Side-chain choices in a minibinder for a YdhG-like domain-containing protein

The starting design is a 72-residue minibinder that lays two helices against its target, a YdhG-like domain-containing protein.

Target sequence: MTYETDTRVDDYINGLPQWKQDICRKVRELVHAADPEVEETVKFKVRPYFVLQGNVCALLAAKDHVNVFLYDGAIVPDPEGIITHGHDNKTARQIAIREGEPINEKALVAMFRQIIANNRNGGWRRIKAAG

Starting binder sequence: GPLTLAEINRRQEAYEQVAEREIDAIMAEYRKHAPPGTTPADLDEYRFQLEVLYLNKIQDLVADLVARRARQ

Modelled complex:
Amino acid sequence: MTYETDTRVDDYINGLPQWKQDICRKVRELVHAADPEVEETVKFKVRPYFVLQGNVCALLAAKDHVNVFLYDGAIVPDPEGIITHGHDNKTARQIAIREGEPINEKALVAMFRQIIANNRNGGWRRIKAAG
Amino acid sequence: GPLTLAEINRRQEAYEQVAEREIDAIMAEYRKHAPPGTTPADLDEYRFQLEVLYLNKIQDLVADLVARRARQ
Repeated sequence: MTYETDTRVDDYINGLPQWKQDICRKVRELVHAADPEVEETVKFKVRPYFVLQGNVCALLAAKDHVNVFLYDGAIVPDPEGIITHGHDNKTARQIAIREGEPINEKALVAMFRQIIANNRNGGWRRIKAAG
Repeated sequence: GPLTLAEINRRQEAYEQVAEREIDAIMAEYRKHAPPGTTPADLDEYRFQLEVLYLNKIQDLVADLVARRARQ
């Protein structure tokens, strides 16, 4: 799949251990598969961010996992239970993906699509009030 | 003037820029006083933990702006 890339995101991923690179590249592919208008940028000097009318997610390499930080994770459906951290937070959630763990690709793309739809529709408060 | 989505995004970016500066300052101070045996990997983990804390705080602030916009 071809999409517009930011070389600073390439640099971040290329500097990681191979298993973290593999996870980051898969998640990168999935967020772009969610919507062709997703753009890449870097925040906090080096951290990959994926944006479409607001933040969708960020990639943060931790010691023992790759962290997918979900900006509207609290209000999007998670019927397959892929969110692993942050349930006590007001809105943000985290998916910790460890070496050797399978990625539920369909569930993750569906979650990214919902976050993007929320961004386009004026944010999570409108969705929550309606539901 | 009324709070728009463009303005909320601009404020989110401003919060992120402030957070980056604060994290950099915390990391610089931490490096000066880090325990003996602290590795580059330990520093990376500490920064990761700070970033998650700041990201959660920023998103709470943004959520409050979104709520305010919905009521205008």

On binder helix 1, E16, A19, E20 and I23 gather around the target's loop residue F44, while E16 and D24 form salt bridges with target K43 and K45. Helix 2 runs from target K63, met by binder E45, across the strand residues R47, L60 and F69 to the helix bearing W124 and R125. Along the way, binder Q59 hydrogen-bonds to target Y71 and D72. All structures here are computed models, and the binding outcomes are predictions drawn from them, not measurements.

1. What does D60→E, on helix 2, do to the starting design? Predicted affinity is lower. Aspartate and glutamate both only graze target K90. Elsewhere, binder A19 leaves target F44 and binder E51 moves from target L60 to F44, but the contacts offer no clear explanation.

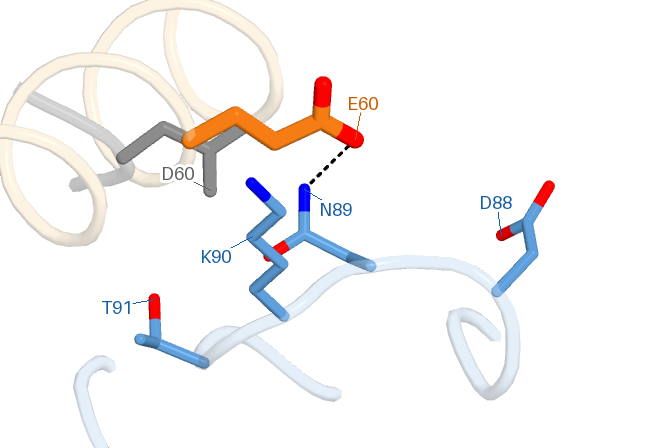
D60→E beside target D88, N89, K90 and T91, with the old side chain gray, the new one orange and target residues blue. In every panel, a dashed line is a polar contact in that particular model; the text goes by what most predictions agree on, which may be fewer bonds.

2. How does E45→Y fare on helix 2? It is computed to be unfavorable. The glutamate rests against target K63 and hydrogen-bonds to its backbone, whereas the tyrosine merely brushes target L60. Losing that hold on the loop probably outweighs the contacts gained elsewhere.

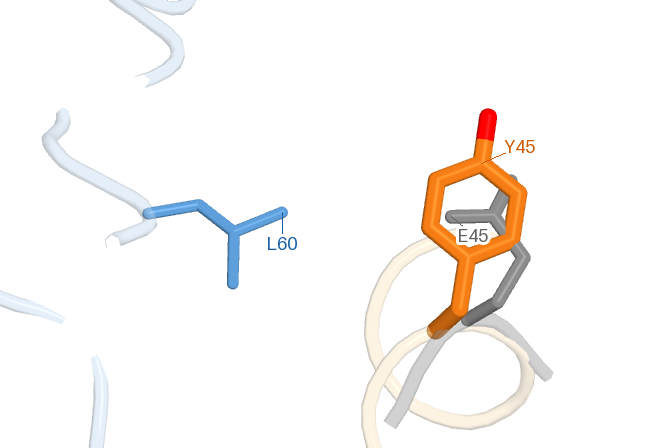
E45→Y near target L60, with the old binder laid onto the new pose.

3. What follows from an aromatic on each helix, E20→Y/E51→W? The result is a large predicted loss. Binder Y20 keeps target F44 and adds K45. Binder W51 lies against target F44, A58 and F69, but gives up the salt bridge to target R47. Binder Q59 also loses its bond to the target's Y71 backbone. Added packing seems a poor trade for these polar links, though neither substitution is tested alone.

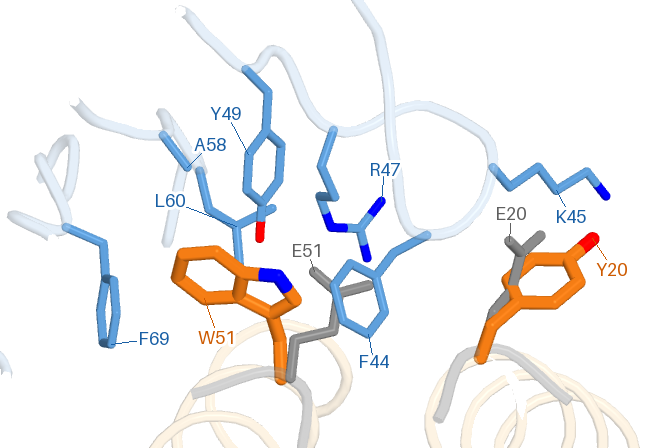
E20→Y/E51→W among target F44, K45, R47, A58 and F69.

4. Is E45→I helpful or harmful? It is predicted to be harmful. Isoleucine still touches target K63, but its hydrocarbon side chain cannot accept the backbone hydrogen bond. Since tyrosine loses the same bond, this position appears to need a well-placed acceptor more than bulk.

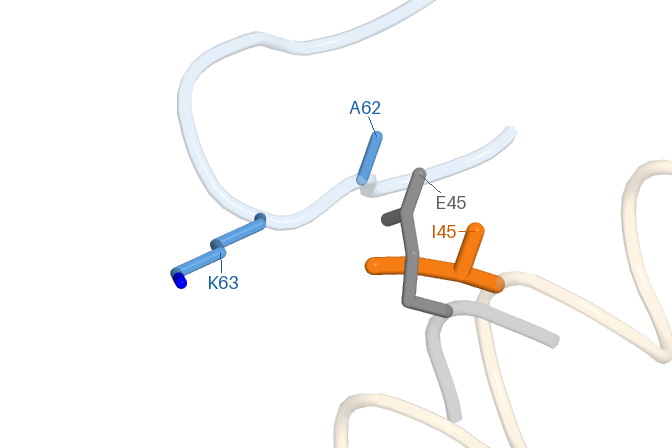
E45→I beside target A62 and K63.

5. How does N56→D/V66→D/R69→A, all on helix 2, compare with the starting design? Predicted affinity is higher, and this candidate becomes the running best. Binder D66 exchanges valine's packing against target W124 and R125 for a salt bridge with R126. Position 56 lets go of target N89, and position 69 has no lasting contact either way. The pose shifts, bringing binder L3, N9 and Q12 into hydrogen bonds with target R126, Q53 and Y71. Each substitution makes the binder more negative, which may suit this basic surface, but none can be credited alone.

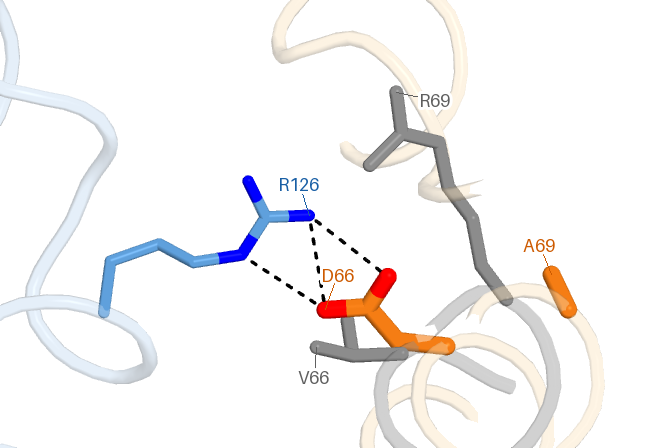
V66→D/R69→A with target R126, the old binder laid onto the new pose.

6. What happens when A41→I/D60→E is added to helix 2? The pair gives a predicted gain and is carried forward. Where alanine hardly reaches target K63, isoleucine nestles against both A62 and K63. At position 60, the aspartate by now has a salt bridge with target K90; glutamate keeps it and adds packing. D60→E alone is unfavorable in candidate 1, so the difference could lie in I41, the shifted pose or both.

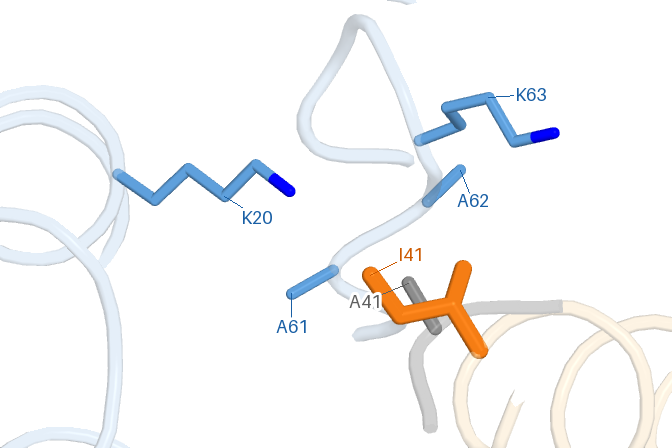
A41→I near target K20, A61, A62 and K63.

7. Which way does L55→A/E60→R, on helix 2, move the prediction? This candidate is a poorer predicted binder. Alanine retains target F69 and Y71 but no longer reaches F44. Arginine puts a positive charge beside target K90, replacing a salt bridge with likely repulsion. Either change could account for the loss.

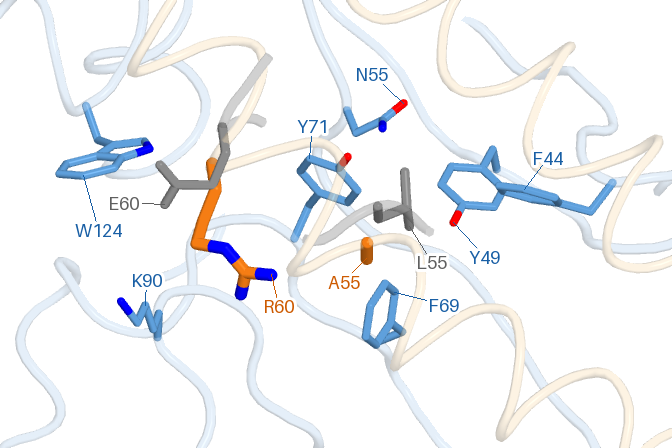
L55→A/E60→R with target F44, F69, Y71 and K90.

8. What is the effect of Q12→S on helix 1? Predicted affinity is lower. Glutamine lies against target Y71 and hydrogen-bonds to it, while serine, though also polar, appears too short to reach. The bonds from binder L3 and N9 to target R126 and Q53 disappear too, suggesting that Q12 steadies this end of the binder.

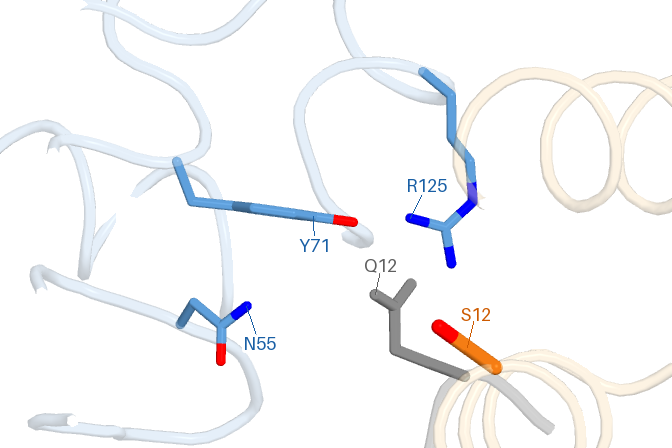
Q12→S near target N55, Y71 and R125.

9. How does N9→S/D44→A/V52→L, spanning both helices, turn out? It is computed to be strongly unfavorable. Binder S9 loses asparagine's hydrogen bond to the target's Q53 backbone, and A44 loses aspartate's salt bridge with target R47. Binder L52 keeps target F69 and adds Q94. The missing polar links are plausible causes, although the larger leucine may also contribute.

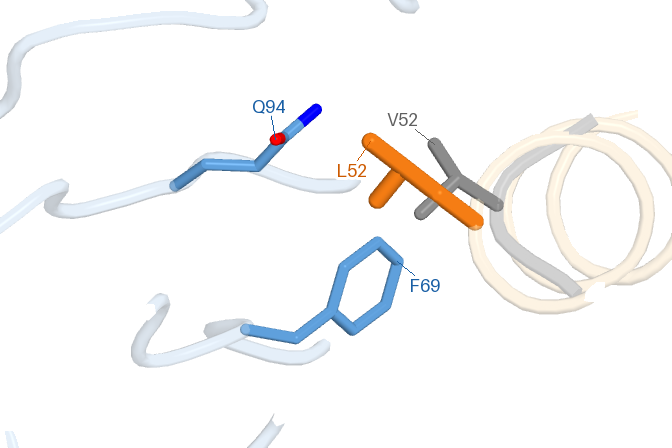
V52→L beside target F69 and Q94, with the old binder laid onto the new pose.

10. What comes of R47→W on the binder's helix 2? Predicted affinity is much lower. In the running best, this arginine donates a hydrogen bond to the backbone of target F44; tryptophan instead leans on F44 and K45. The salt bridge from binder D44 to the target's own R47 also goes, as do bonds made by binder L3 and Q12. The bulky ring may disturb how the whole binder sits.

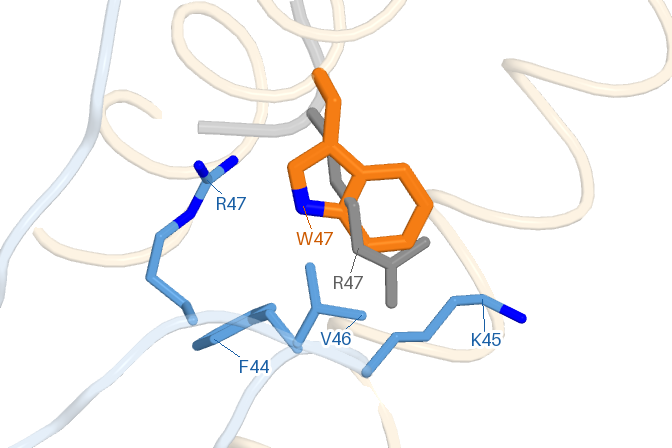
Binder R47→W beside target F44, K45, V46 and R47.

11. Does L5→A/I8→D/D66→Y raise or lower predicted affinity? It comes out lower. On helix 1, alanine gives up leucine's packing against target R120 and G122, while D8 replaces packing against target R125 with a salt bridge. On helix 2, Y66 lies along target R125 and R126 but forfeits the salt bridge to R126. New charge pairing apparently fails to repay what is removed.

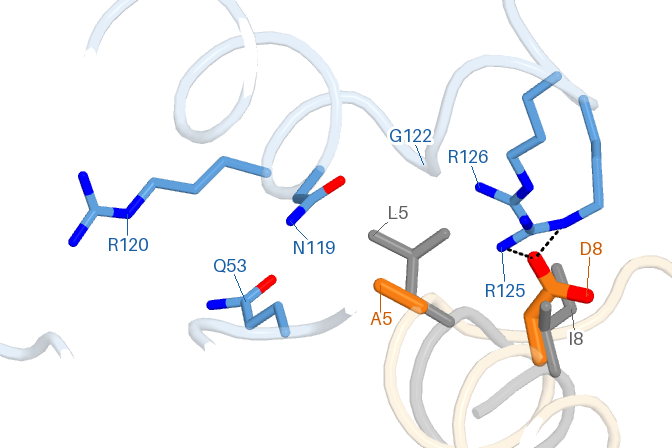
L5→A/I8→D near target R120, G122, R125 and R126.

12. What does D56→E, one methylene longer, do on helix 2? It is predicted to be helpful and joins the running best. Aspartate only skims target K90 and T91. Glutamate settles against both, hydrogen-bonding to the backbone of K90, T91 and A92 and to the T91 side chain. With charge unchanged, reach is the likely reason: the carboxylate can now meet the loop's backbone amides.

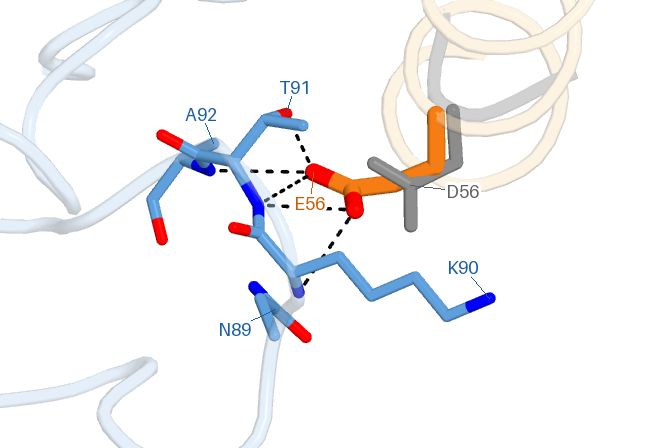
D56→E beside target N89, K90, T91 and A92.

13. How does L3→F/I8→E/A19→Y, in the opening loop and helix 1, perform? It makes a far poorer predicted binder. Position 3 loses its backbone hydrogen bond to target R126, and neither new aromatic finds a stable partner. Binder E8 keeps its packing against target R125 and adds a salt bridge, but binder N9 loses its bond to that arginine. Binder E20 and E56 also shed bonds to the target backbone, so the cost may be spread widely.

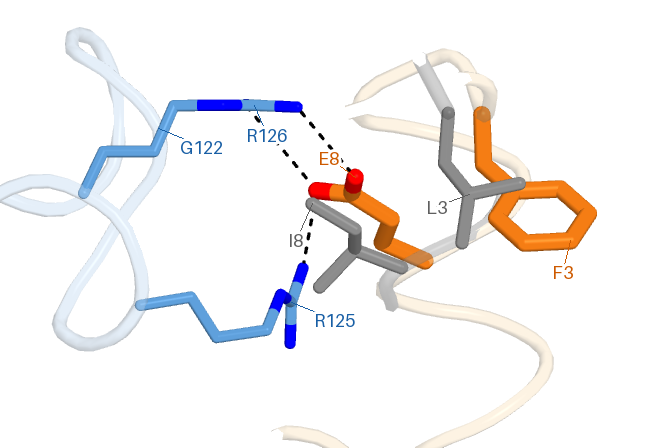
L3→F/I8→E near target G122, R125 and R126.

14. What if helix 2 takes Q59→E, similar in shape but charged? The substitution brings a predicted loss. Glutamate still bonds to target Y71, and even gains a hydrogen bond to W124 and a salt bridge with R125. However, glutamine can donate a hydrogen bond to target D72, whereas glutamate confronts it with a like charge. That exchange probably outweighs the gains.

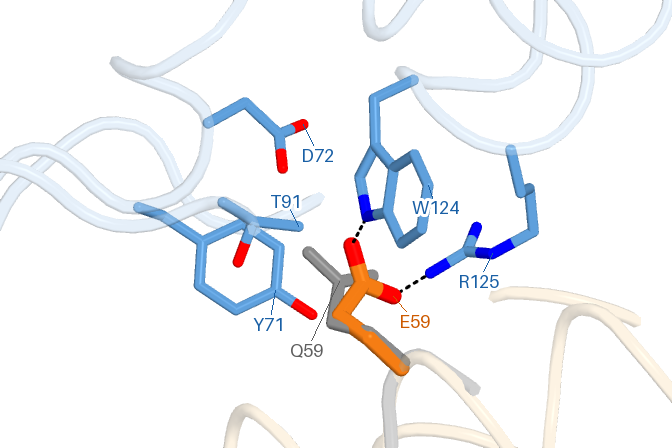
Q59→E among target Y71, D72, T91, W124 and R125.

15. Where does I8→E/E16→W/Q59→W leave the design? Its predicted affinity is far lower. Binder E8 pairs with target R125 and R126. Further along helix 1, W16 spreads over target K43, F44, Y49 and N55, without glutamate's salt bridge to K43 or hydrogen bond to N55. Binder W59 touches target T91 and W124 but no longer bonds to Y71 or D72. As in candidate 3, aromatic bulk seems not to replace specific polar pairing.

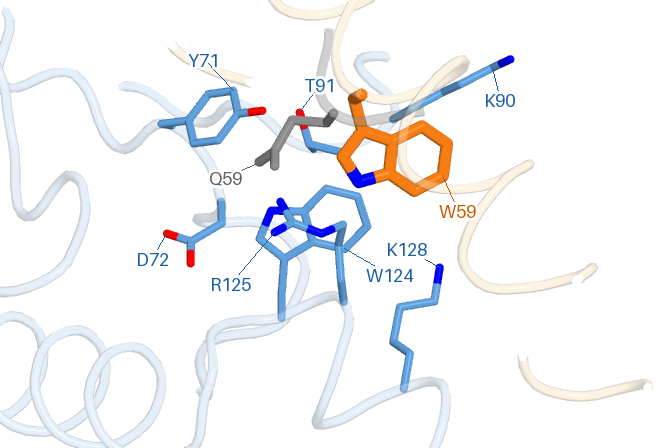
Q59→W near target Y71, D72, T91 and W124.

16. What results from E45→D/Q59→M on helix 2? The pair is predicted to be very harmful. Aspartate keeps the charge but loses the bond to the target's K63 backbone, presumably for lack of reach. Methionine preserves packing against target Y71, T91 and W124, but not the hydrogen bonds to Y71 and D72. Both changes fit the earlier variants at these positions, though their shares cannot be separated.

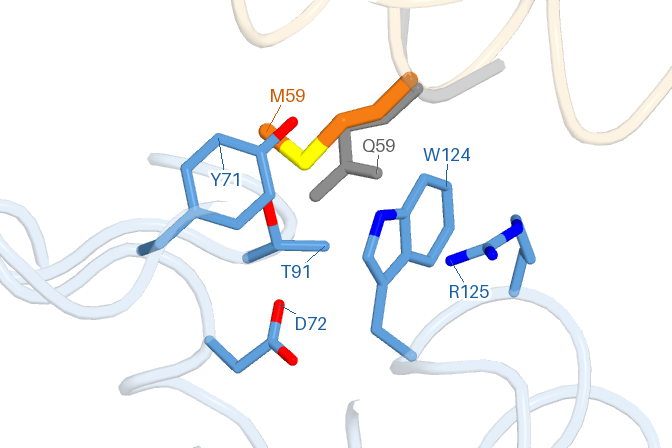
Q59→M among target Y71, D72, T91, W124 and R125.

17. How do the shorter side chains of N9→A/E51→D/E60→D fare? Together they are computed to be unfavorable. Binder A9 loses asparagine's hydrogen bonds to target Q53 and R125. Binder D51 retains the salt bridge with target R47, while D60 trades its salt bridge with target K90 for a backbone hydrogen bond. The pose shifts and binder L3, L5 and Q12 lose contacts, so a looser N-terminal end may be responsible.

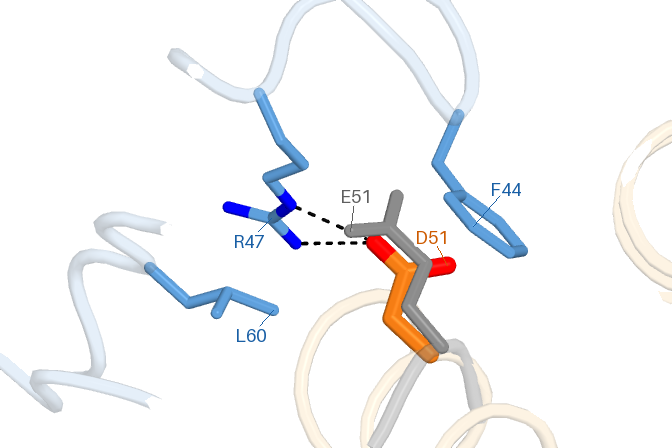
E51→D near target F44, R47 and L60, with the old binder laid onto the new pose.

The best design overall is candidate 12, which differs from the start by A41→I/N56→E/D60→E/V66→D/R69→A. Its predicted affinity is far higher than the starting design's, and its interface is modeled with confidence.

Final binder sequence: GPLTLAEINRRQEAYEQVAEREIDAIMAEYRKHAPPGTTPIDLDEYRFQLEVLYLEKIQELVADLDARAARQ

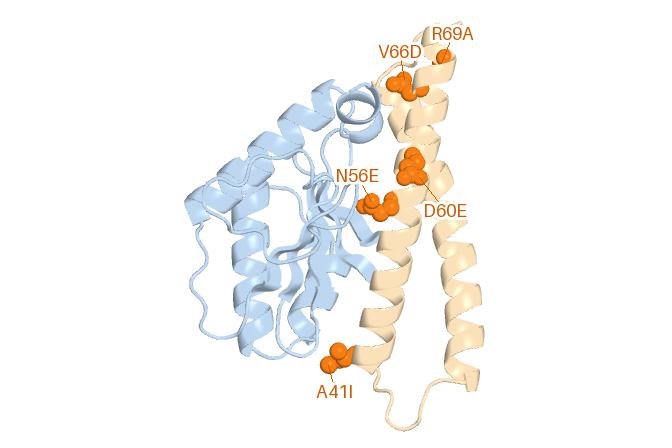
The final complex, with the target pale blue, the binder pale orange and side chains that differ from the start as orange spheres.

Against this target, the predictions favor acidic side chains placed to meet its lysines and arginines: binder E16, D24, E60 and D66 pair with target K43, K45, K90 and R126, and binder D44 and E51 with target R47. Length appears to matter as well as charge, since glutamates at binder positions 45 and 56 reach loop backbones that aspartates miss. Hydrogen-bonding side chains are favored at binder N9, Q12, R47 and Q59, with a neutral amide at 59 suiting target D72.

Nonpolar contact in the favored model comes from binder I23, F48, V52 and L55 over target F44, L60 and F69, from binder I41 at target A62 and K63, and from binder L5 and I8 along target R120 and R125. The predictions argue against replacing polar anchors with large aromatics, shortening side chains that already reach a partner, and setting like charges beside target D72 or K90. These preferences are clearest at binder positions 12, 45, 47, 56 and 59, where single substitutions test them.